The target was a GlcG/HbpS family heme-binding protein from Neisseria: MEKIKHSAHINLTTAHKLIQFGMEYAGHKHLHLAIAIVDAGGHLLAFARMDEAALIAIDTAINKAKTAVYLKAPSAQLANFSSQTALSVSATNKFTALQGGVPLLHQGRMVGAVGVSGADGESDNRTAEMIAAAFAG

The starting design was an 87-residue minibinder: SLREFIREALRAIAEEDPRRVVRLLERYVDENPDNPEVDDDFLFLIKGAAKDIRELIERGASDEEIREAFRRVVSIFRRQVRKERAQ

The two are predicted to dock like this:
């Protein structure tokens, strides 16, 4: 009986390519974003902040990515709890119910997540979805 | 139209004609700037795919690298068709 668990994680080279893709998309949309990529354990692997993105976007992008790993689902799904629960979890500074965190799937398995922040919630989330689609494809 | 574009591009992919694929993708992008009836995200993806394939051609990339780029174009088309059906 095997006593260990095997896991797969997105590698750094791919994470950098995804961040570059996300920044190009943001430029196309005239957005100023922070983009974080975490591995399958929720640990930060790569990060970029566009020059005009607000500093608050730094931790927010990272927390969105971590939340997506913790949920194995988009960070927005945290809002499926009651509003009071979602607010309480967000206040812990580790999780967020905000849109913009999306798992990165390889052959249906989560190998990391991306988090995007710096614009409105829908723009953040769409950018994260575009990045995740680029990874999957 | 979108369906005609996709049909022509898929034919060029099946014929393994990367220069024609690039020309078709670029023409579609150029013919639809600021068109509110055309999905802007799709245009962004198609423009990026055309650039990627052009660069592969210029550096003499292998047939397998070009086929991988074609698979990404097909994936973009599938997602767009699925999105159009959901509307």
């Amino acid at each position: 009986m095997e006593k260990i668990k095997h896991s797969a994680h997105i590698n750094l080279t791919t994470a950098h390519k995804l961040i570059q893709f996300g920044m190009e998309y943001a430029g196309h949309k005239h957005l100023h974003l922070a983009i974080a990529i975490v591995d399958a354990g929720g640990h930060l692997l790569a990060f970029a902040r566009m020059d005009e993105a607000a500093l608050i976007a730094i931790d927010t992008a990272i927390n969105k990515a971590k939340t997506a790993v913790y949920l194995k689902a988009p960070s927005a799904q945290l809002a499926n709890f009651s509003s009071q629960t979602a607010l309480s979890v967000s206040a812990t500074n580790k999780f967020t119910a905000l849109q913009g965190g999306v798992p990165l799937l390889h052959q249906g398995r989560m190998v990391g997540a991306v988090g995007v922040s710096g614009a409105d919630g829908e723009s953040d989330n769409r950018t994260a979805e575009m990045i995740a689609a680029a990874f999957a494809g | 139209s979108l369906r005609e574009f996709i049909r022509e591009a898929l034919r060029a992919i099946a014929e393994e004609d990367p220069r024609r694929v690039v020309r078709l993708l670029e023409r579609y992008v150029d013919e639809n700037p600021d068109n509110p009836e055309v999905d802007d995200d799709f245009l962004f993806l198609i423009k990026g795919a055309a650039k990627d394939i052009r660069e592969l051609i210029e550096r003499g990339a292998s047939d397998e690298e070009i086929r991988e780029a074609f698979r990404r174009v097909v994936s973009i088309f599938r997602r767009q068709v699925r999105k159009e059906r959901a509307q």

The site was a largely helical surface where the target's Phe21, Tyr25 and Met130 formed a hydrophobic patch, bordered by its Glu24, His28, Lys29 and Arg126. Binder helix 3 laid Phe44 and Leu45 on this patch and met the basic border with Asp40 and Asp41, while helix 4 touched the target's C-terminal end.

All structures and binding changes described here were computational predictions, not experimental observations. Each variant was made from the best design so far, called the template, and compared with it. Residues belong to the binder unless identified as the target's.

## Variant 1: Leu25Met + Gln80Arg

Neither Leu25 in helix 2 nor Gln80 in helix 4 touched the target consistently. The predicted verdict was reduced binding, and the starting design remained the template. The new side chains made no lasting contact either, so the contacts did not explain the loss.

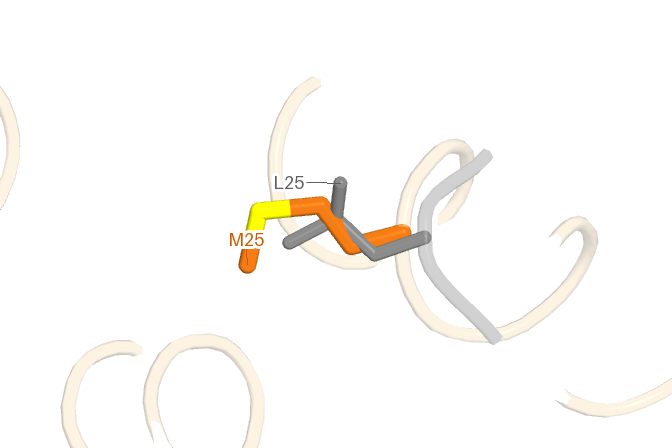
Leu25Met, with the old side chain gray and the new one orange; target residues, blue in other close-ups, are too distant to appear. The close-ups each come from a single predicted structure, whose polar contacts are dashed; a bond that most other predictions lack is treated as absent in the text.

## Variant 2: Phe44Val + Arg72Thr

Phe44 lay against the target's Phe21, Glu24, Tyr25 and His28, and Arg72 in helix 4 touched target Gly137. For this binder, the pair was predicted to hinder binding severely, and it was discarded. The variant could not be placed reliably on the target. Valine was plausibly too small to replace the ring, although the two changes were not separated.

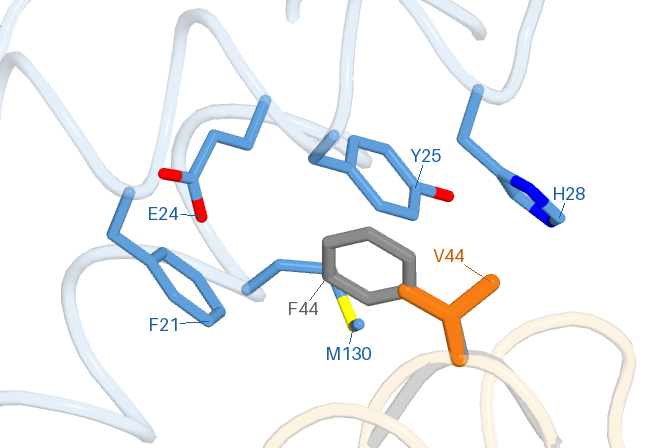
Phe44Val, overlaid on the template's pose, with target Phe21, Glu24, Tyr25 and His28.

## Variant 3: Phe44Tyr + Arg79Lys

Phe44 sat among the target's aromatic rings, and Arg79 in helix 4 rested on target Ala133. The computed change in binding was a decrease, so the template stood.

The binder shifted: Tyr44 kept only target Tyr25 and His28, and Lys79 had no steady partner. Leu45 left target Phe21 while gaining target Ala133 and Ala134, and Glu55 paired with target Lys17. The added hydroxyl may have kept the ring from seating as before.

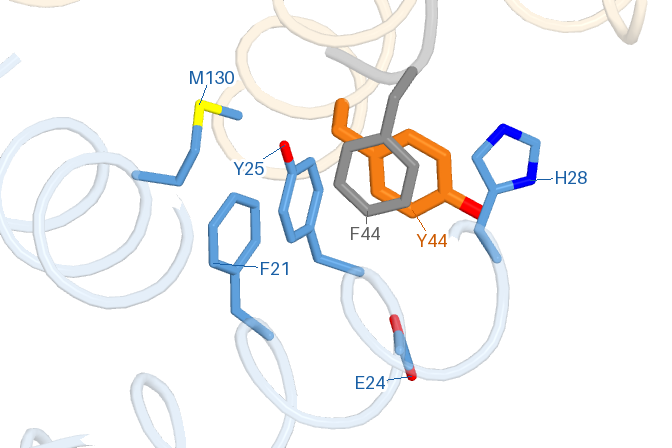
Phe44Tyr beside target Phe21, Glu24, Tyr25 and His28.

## Variant 4: Asp41Trp + Phe44Trp

Asp41 hydrogen-bonded to target Tyr25, touched target Met130 and formed salt bridges with target Lys29 and Arg126. Phe44 covered the adjacent rings. The binder bearing both tryptophans fell far short of the template in predicted binding and was dropped. No dependable pose emerged, perhaps because two bulky indoles crowded the surface while removing a well-paired charge.

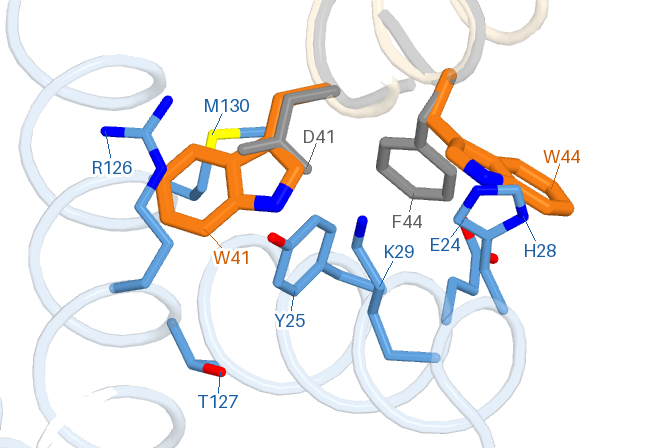
Asp41Trp + Phe44Trp, overlaid on the template's pose, with target Tyr25, His28, Lys29 and Arg126.

## Variant 5: Asp41Asn + Ser75Asp

Asp41 bridged the target's Lys29 and Arg126, whereas Ser75 in helix 4 only grazed target Gly137. The model suggested far lower affinity than before, and the template was kept. The binding position was uncertain. Asparagine has nearly the shape of aspartate without its charge, suggesting that the charge mattered, though Asp75 may also have done harm.

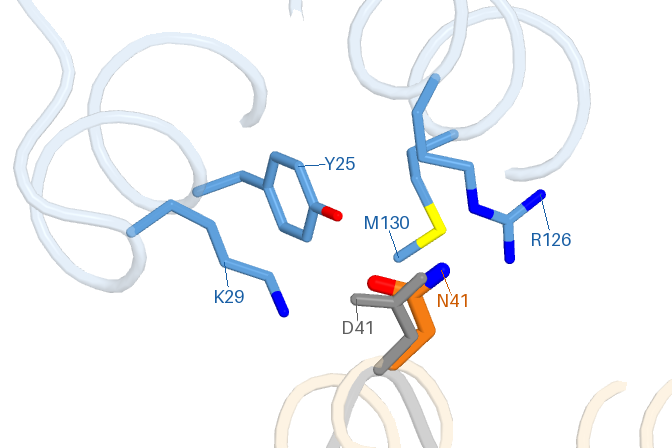
Asp41Asn, overlaid on the template's pose, with target Tyr25, Lys29, Arg126 and Met130.

## Variant 6: Asp41Ser + Phe44Ile

Asp41 and Phe44 both pressed against target Tyr25 and its neighbors. Relative to the template, these changes made a much poorer predicted binder, and neither was retained. No convincing complex was found. Serine cannot form salt bridges, and branched isoleucine probably matched the target's rings less well than a flat phenyl group.

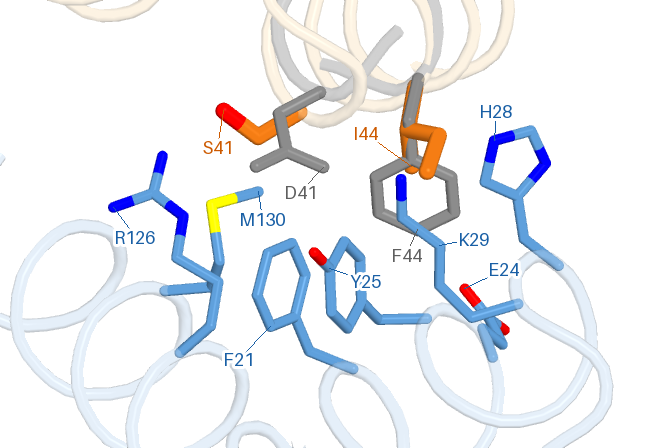
Asp41Ser + Phe44Ile, overlaid on the template's pose, with target Phe21, Tyr25, Lys29 and Arg126.

## Variant 7: Asp41Gln + Leu45Tyr

Asp41 engaged the basic border, and Leu45 nestled against target Phe21 and Met130. The computed verdict was sharply reduced binding, leaving the template in place. The pose was unreliable. Glutamine removed the negative charge, and tyrosine may have been too large and polar for the space leucine filled.

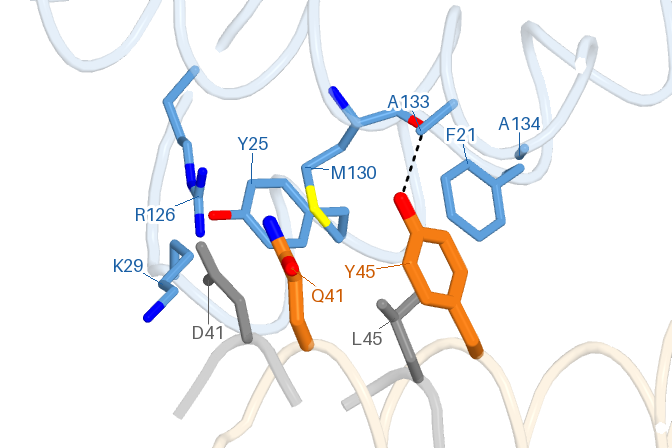
Asp41Gln + Leu45Tyr with target Phe21, Tyr25, Lys29, Arg126 and Met130.

## Variant 8: Leu45Ala + Lys83Gln

Leu45 touched target Phe21 and Met130, while Lys83 in helix 4 lay near the like charge of target Arg126. The pair greatly hindered modelled binding and was set aside. Ala45 made no steady contact, and Gln83 merely brushed target Arg126. Lost hydrophobic packing probably outweighed any relief from charge repulsion.

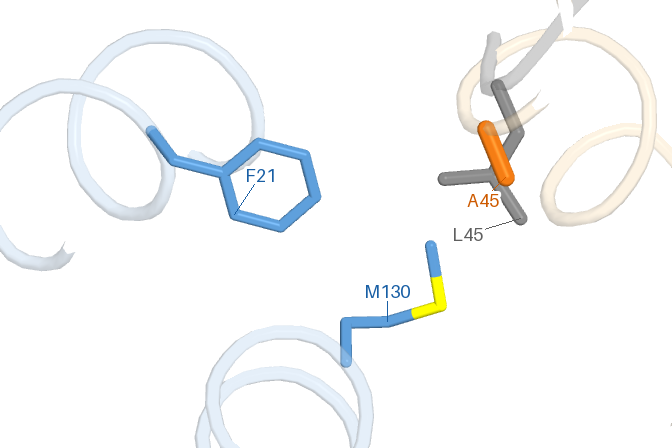
Leu45Ala opposite target Phe21 and Met130.

## Variant 9: Asp40Ser + Leu45Phe

Asp40 hydrogen-bonded to target His28 and paired with target Lys29, and Leu45 sat on the hydrophobic patch. The predicted change in binding was a large decrease, so neither change was kept. The binder found no well-defined placement. A rigid ring may have fitted poorly at position 45, with the loss of Asp40's charge a possible further cost.

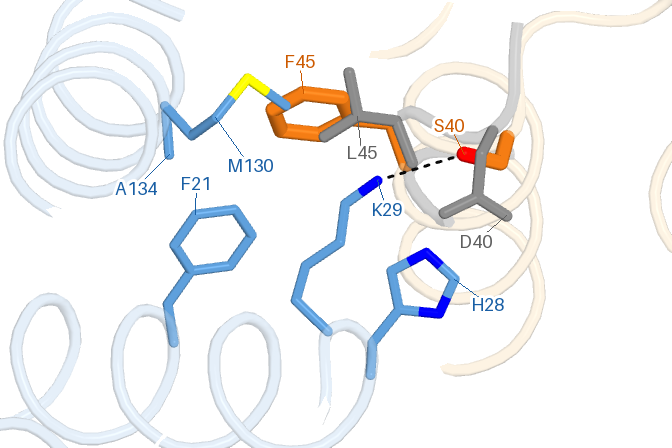
Asp40Ser + Leu45Phe with target Phe21, His28, Lys29 and Met130.

## Variant 10: Asp40Asn + Asp41Pro

Both aspartates formed salt bridges with target Lys29, and Asp41 also reached target Arg126. The binder bearing these changes greatly underperformed the template in the prediction and was discarded. Its position on the target was unresolved. Both charges were gone, and proline, which lacks a backbone amide hydrogen, may also have disturbed helix 3.

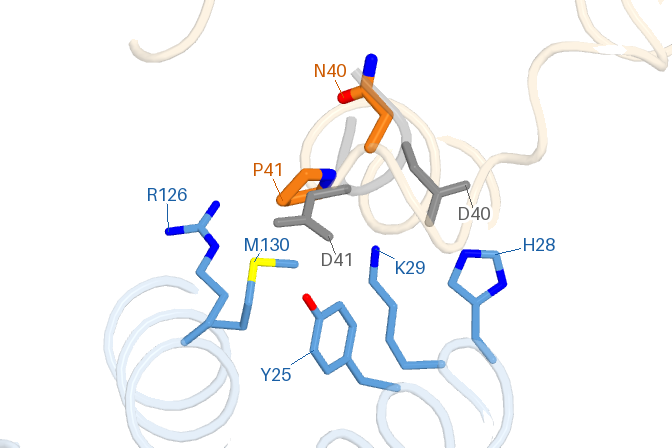
Asp40Asn + Asp41Pro, overlaid on the template's pose, with target Tyr25, His28, Lys29 and Arg126.

## Variant 11: Asp40Glu + Lys51Arg

Asp40 engaged target His28 and Lys29, whereas Lys51, farther along helix 3, had no regular partner. The model suggested higher affinity than before, and this variant became the template.

Glu40 preserved the hydrogen bond, packing and salt bridge of the aspartate. Arg51 formed a salt bridge with target Glu24, and Leu45 extended its packing to target Ala133 and Ala134. Adding an ion pair while keeping the existing ones was a plausible benefit, but neither change was tested alone.

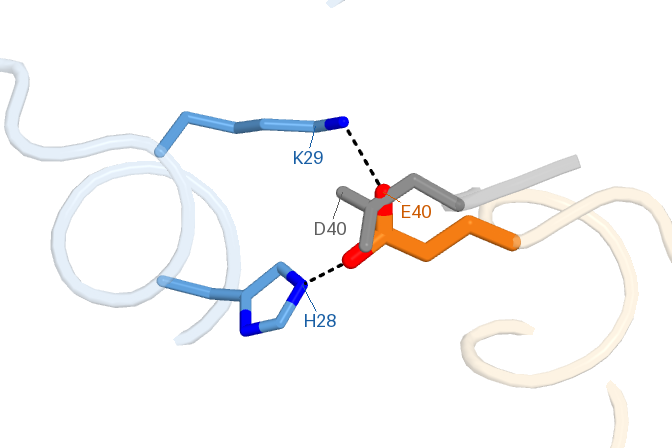
Asp40Glu beside target His28 and Lys29.

## Variant 12: Asp41Asn + Arg79Val

Asp41 still linked the target's Tyr25, Lys29, Arg126 and Met130, and Arg79 touched target Ala133. Relative to the new template, the pair made a far poorer predicted binder and was dropped. No trustworthy pose resulted. Asparagine had now fared badly alongside two different changes, strengthening the inference that position 41 needed its charge.

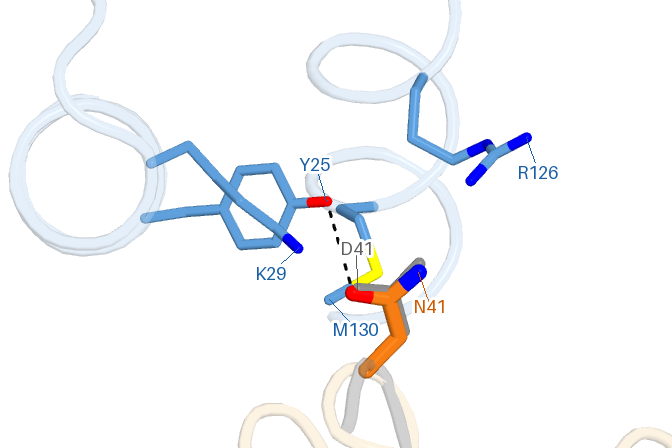
Asp41Asn among target Tyr25, Lys29, Arg126 and Met130.

## Variant 13: Leu45Ala + Ile76Gly

Leu45 now contacted target Phe21, Met130, Ala133 and Ala134, while Ile76 in helix 4 skimmed target Ala133. The predicted verdict was greatly reduced binding, and the template stood. The complex could not be modelled with confidence. Both changes removed nonpolar surface, and glycine may also have loosened helix 4.

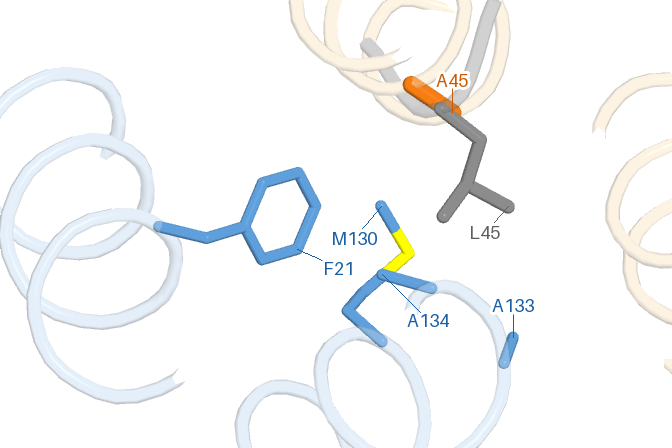
Leu45Ala with target Phe21, Met130, Ala133 and Ala134.

## Variant 14: Arg19Glu + Ala49Gln

Neither Arg19 in helix 2 nor Ala49 in helix 3 had a lasting target contact. For this binder, the pair was predicted to help binding, and both changes entered the template.

Gln49 hydrogen-bonded to the backbone of target Ala134, while Glu19 found no target partner. Arg72, Ser75 and Ile76 gained packing against target Gly137, although Glu40 stopped packing against target His28 and Arg79 left target Ala133. Glutamine's longer, polar side chain probably helped secure the target's C-terminal end, but an indirect contribution from Glu19 remained possible.

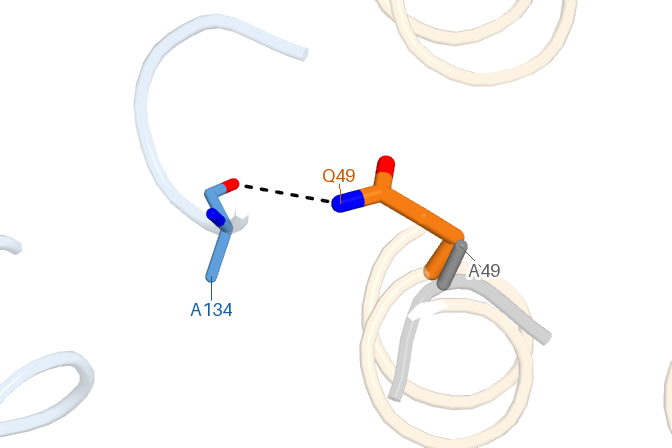
Ala49Gln beside target Ala134.

## Variant 15: Phe44His + Lys83Glu

Phe44 contacted target Phe21, Glu24, Tyr25 and His28, and Lys83 remained near target Arg126. The computed change in binding was a steep decrease, and the pair was rejected.

His44 retained only target Tyr25 and His28. Glu83 formed a salt bridge with target Arg126, but Arg79 now lay near that same positive charge, and Arg72, Ser75 and Ile76 lost their packing against target Gly137. The new ion pair apparently could not offset a smaller, more polar ring and the rearranged helix 4 contacts.

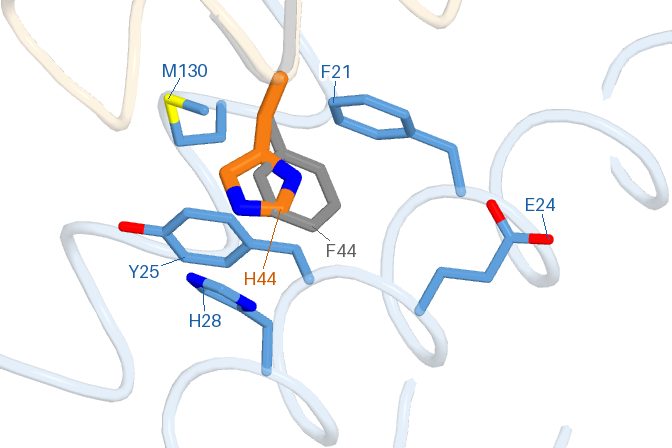
Phe44His with target Phe21, Glu24, Tyr25 and His28.

## Variant 16: Asp41Tyr + Arg72Tyr

Asp41 held its hydrogen bond and salt bridges at the basic border, and Arg72 lay against target Ala136 and Gly137. The binder bearing both tyrosines was predicted to perform far below the template and was not kept. Its placement was doubtful. The result fitted a need for a compact acid at position 41, leaving the role of Tyr72 unknown.

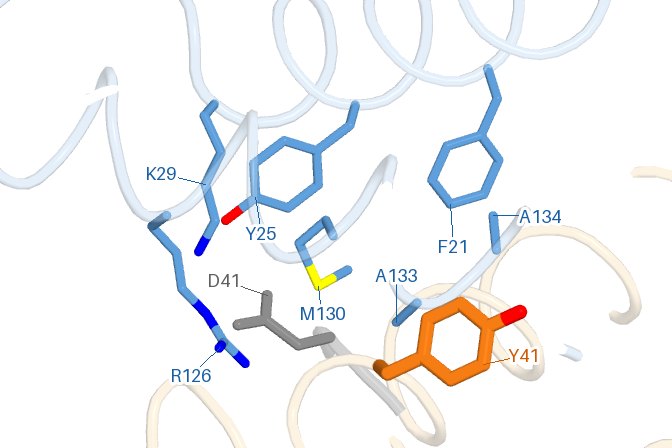
Asp41Tyr with target Tyr25, Lys29, Arg126 and Met130.

## Variant 17: Glu40Ser + Arg79Lys

In this template, Glu40 paired with target Lys29, and Arg79 hydrogen-bonded to the backbone of target Gly137. The model left affinity about where it was, and the template was unchanged.

Ser40 only grazed target His28 and Lys29, Lys79 kept the backbone bond, and Glu68 gained a hydrogen bond to target His106. The salt bridge at position 40 therefore seemed dispensable here, unless the new bond masked its loss.

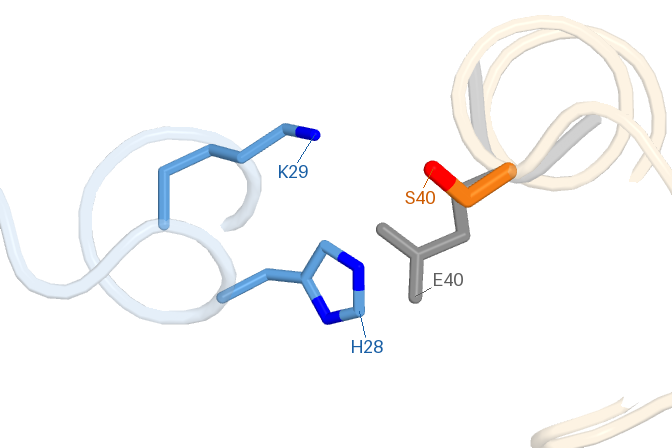
Glu40Ser beside target His28 and Lys29.

## Variant 18: Leu24Ile + Arg72Thr

Leu24 in helix 2 had no steady contact with the target, while Arg72 touched target Ala136 and Gly137. Relative to the template, the pair made a better predicted binder, and both changes were carried forward.

Thr72 packed against target Ala134 and Ala136 and hydrogen-bonded to the latter's backbone, while Ile24 stayed out of the interface. Arg71 bonded to the backbone of target Gly137, Phe44 reached target Met130, and Glu40 regained packing against target His28. In exchange, Glu55 lost a salt bridge to target Lys17, and Ser75 and Ile76 left target Gly137.

A short hydroxyl-bearing side chain may have suited this exposed backbone, though Ile24 could have contributed. Arg72Thr had also appeared in variant 2, which now pointed to Phe44Val as the likelier cause of that loss.

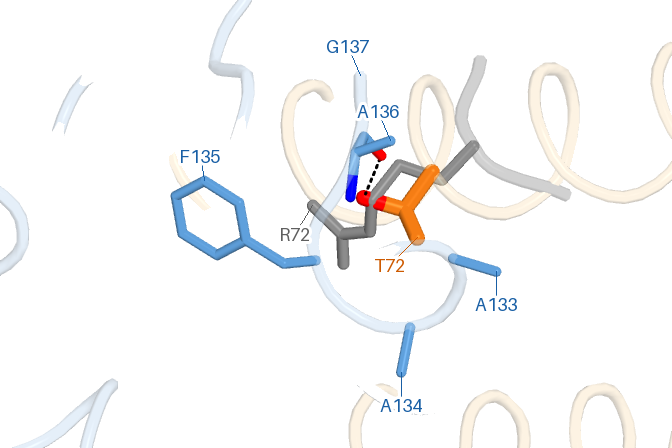
Arg72Thr alongside target Ala133 through Gly137.

## Variant 19: Glu40Tyr + Arg71Tyr

Glu40 engaged target His28 and Lys29, and Arg71 in helix 4 bonded to the backbone of target Gly137. The predicted verdict was reduced binding, so the template was retained.

Tyr40 kept the contacts with target His28 but lacked the salt bridge, and Tyr71 had no steady partner. Thr72 also lost its backbone bond. Despite some gains elsewhere, a looser hold on the target's C-terminal end was a likely cause, since variant 17 had tolerated a neutral residue at position 40.

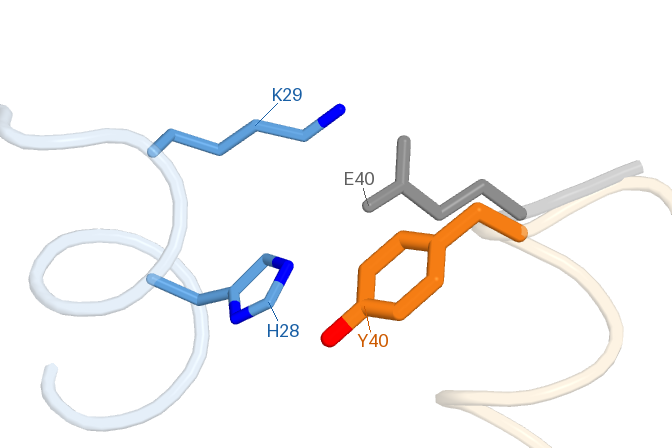
Glu40Tyr beside target His28 and Lys29.

## The final design and what the target favored

The best design was variant 18, carrying Arg19Glu + Leu24Ile + Asp40Glu + Ala49Gln + Lys51Arg + Arg72Thr. It was predicted to bind far better than the starting design, and its interface was modelled with confidence.

Its sequence was: SLREFIREALRAIAEEDPERVVRILERYVDENPDNPEVDEDFLFLIKGQARDIRELIERGASDEEIREAFRTVVSIFRRQVRKERAQ

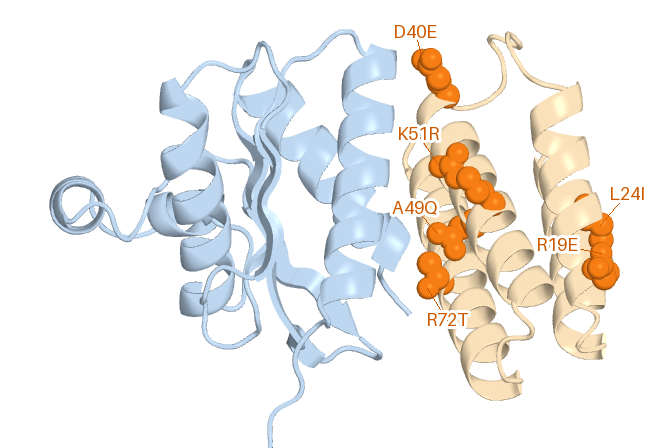
The final complex, with the target pale blue, the binder pale orange and side chains differing from the start as orange spheres.

The predictions favored an interface carried by three positions on helix 3. At 41, aspartate paired with target Lys29 and Arg126 and hydrogen-bonded to target Tyr25. At 44, phenylalanine laid a nonpolar ring against target Phe21, Tyr25 and His28. At 45, leucine supplied a medium-sized aliphatic group for target Phe21, Met130, Ala133 and Ala134. Every variant that altered one of these lost predicted binding, although each carried a second change.

Around this center, the predictions favored complementary charges and hydrogen bonds. Arg51 paired with target Glu24, Asp52 with target Lys17, and the more replaceable Glu40 with target Lys29, while Glu68 bonded to target His106. Gln49, Thr72 and Arg71 offered hydrogen-bonding side chains to the backbone of target Ala134, Ala136 and Gly137, respectively.

The predictions argued against neutral or bulky residues at 41, against aliphatic, larger or more polar replacements at 44, and against alanine or aromatic rings at 45. Removing the positive charge at 83, near target Arg126, did not rescue variants with an altered center. The favored designs kept Asp41, Phe44 and Leu45 intact and added polar contacts around them.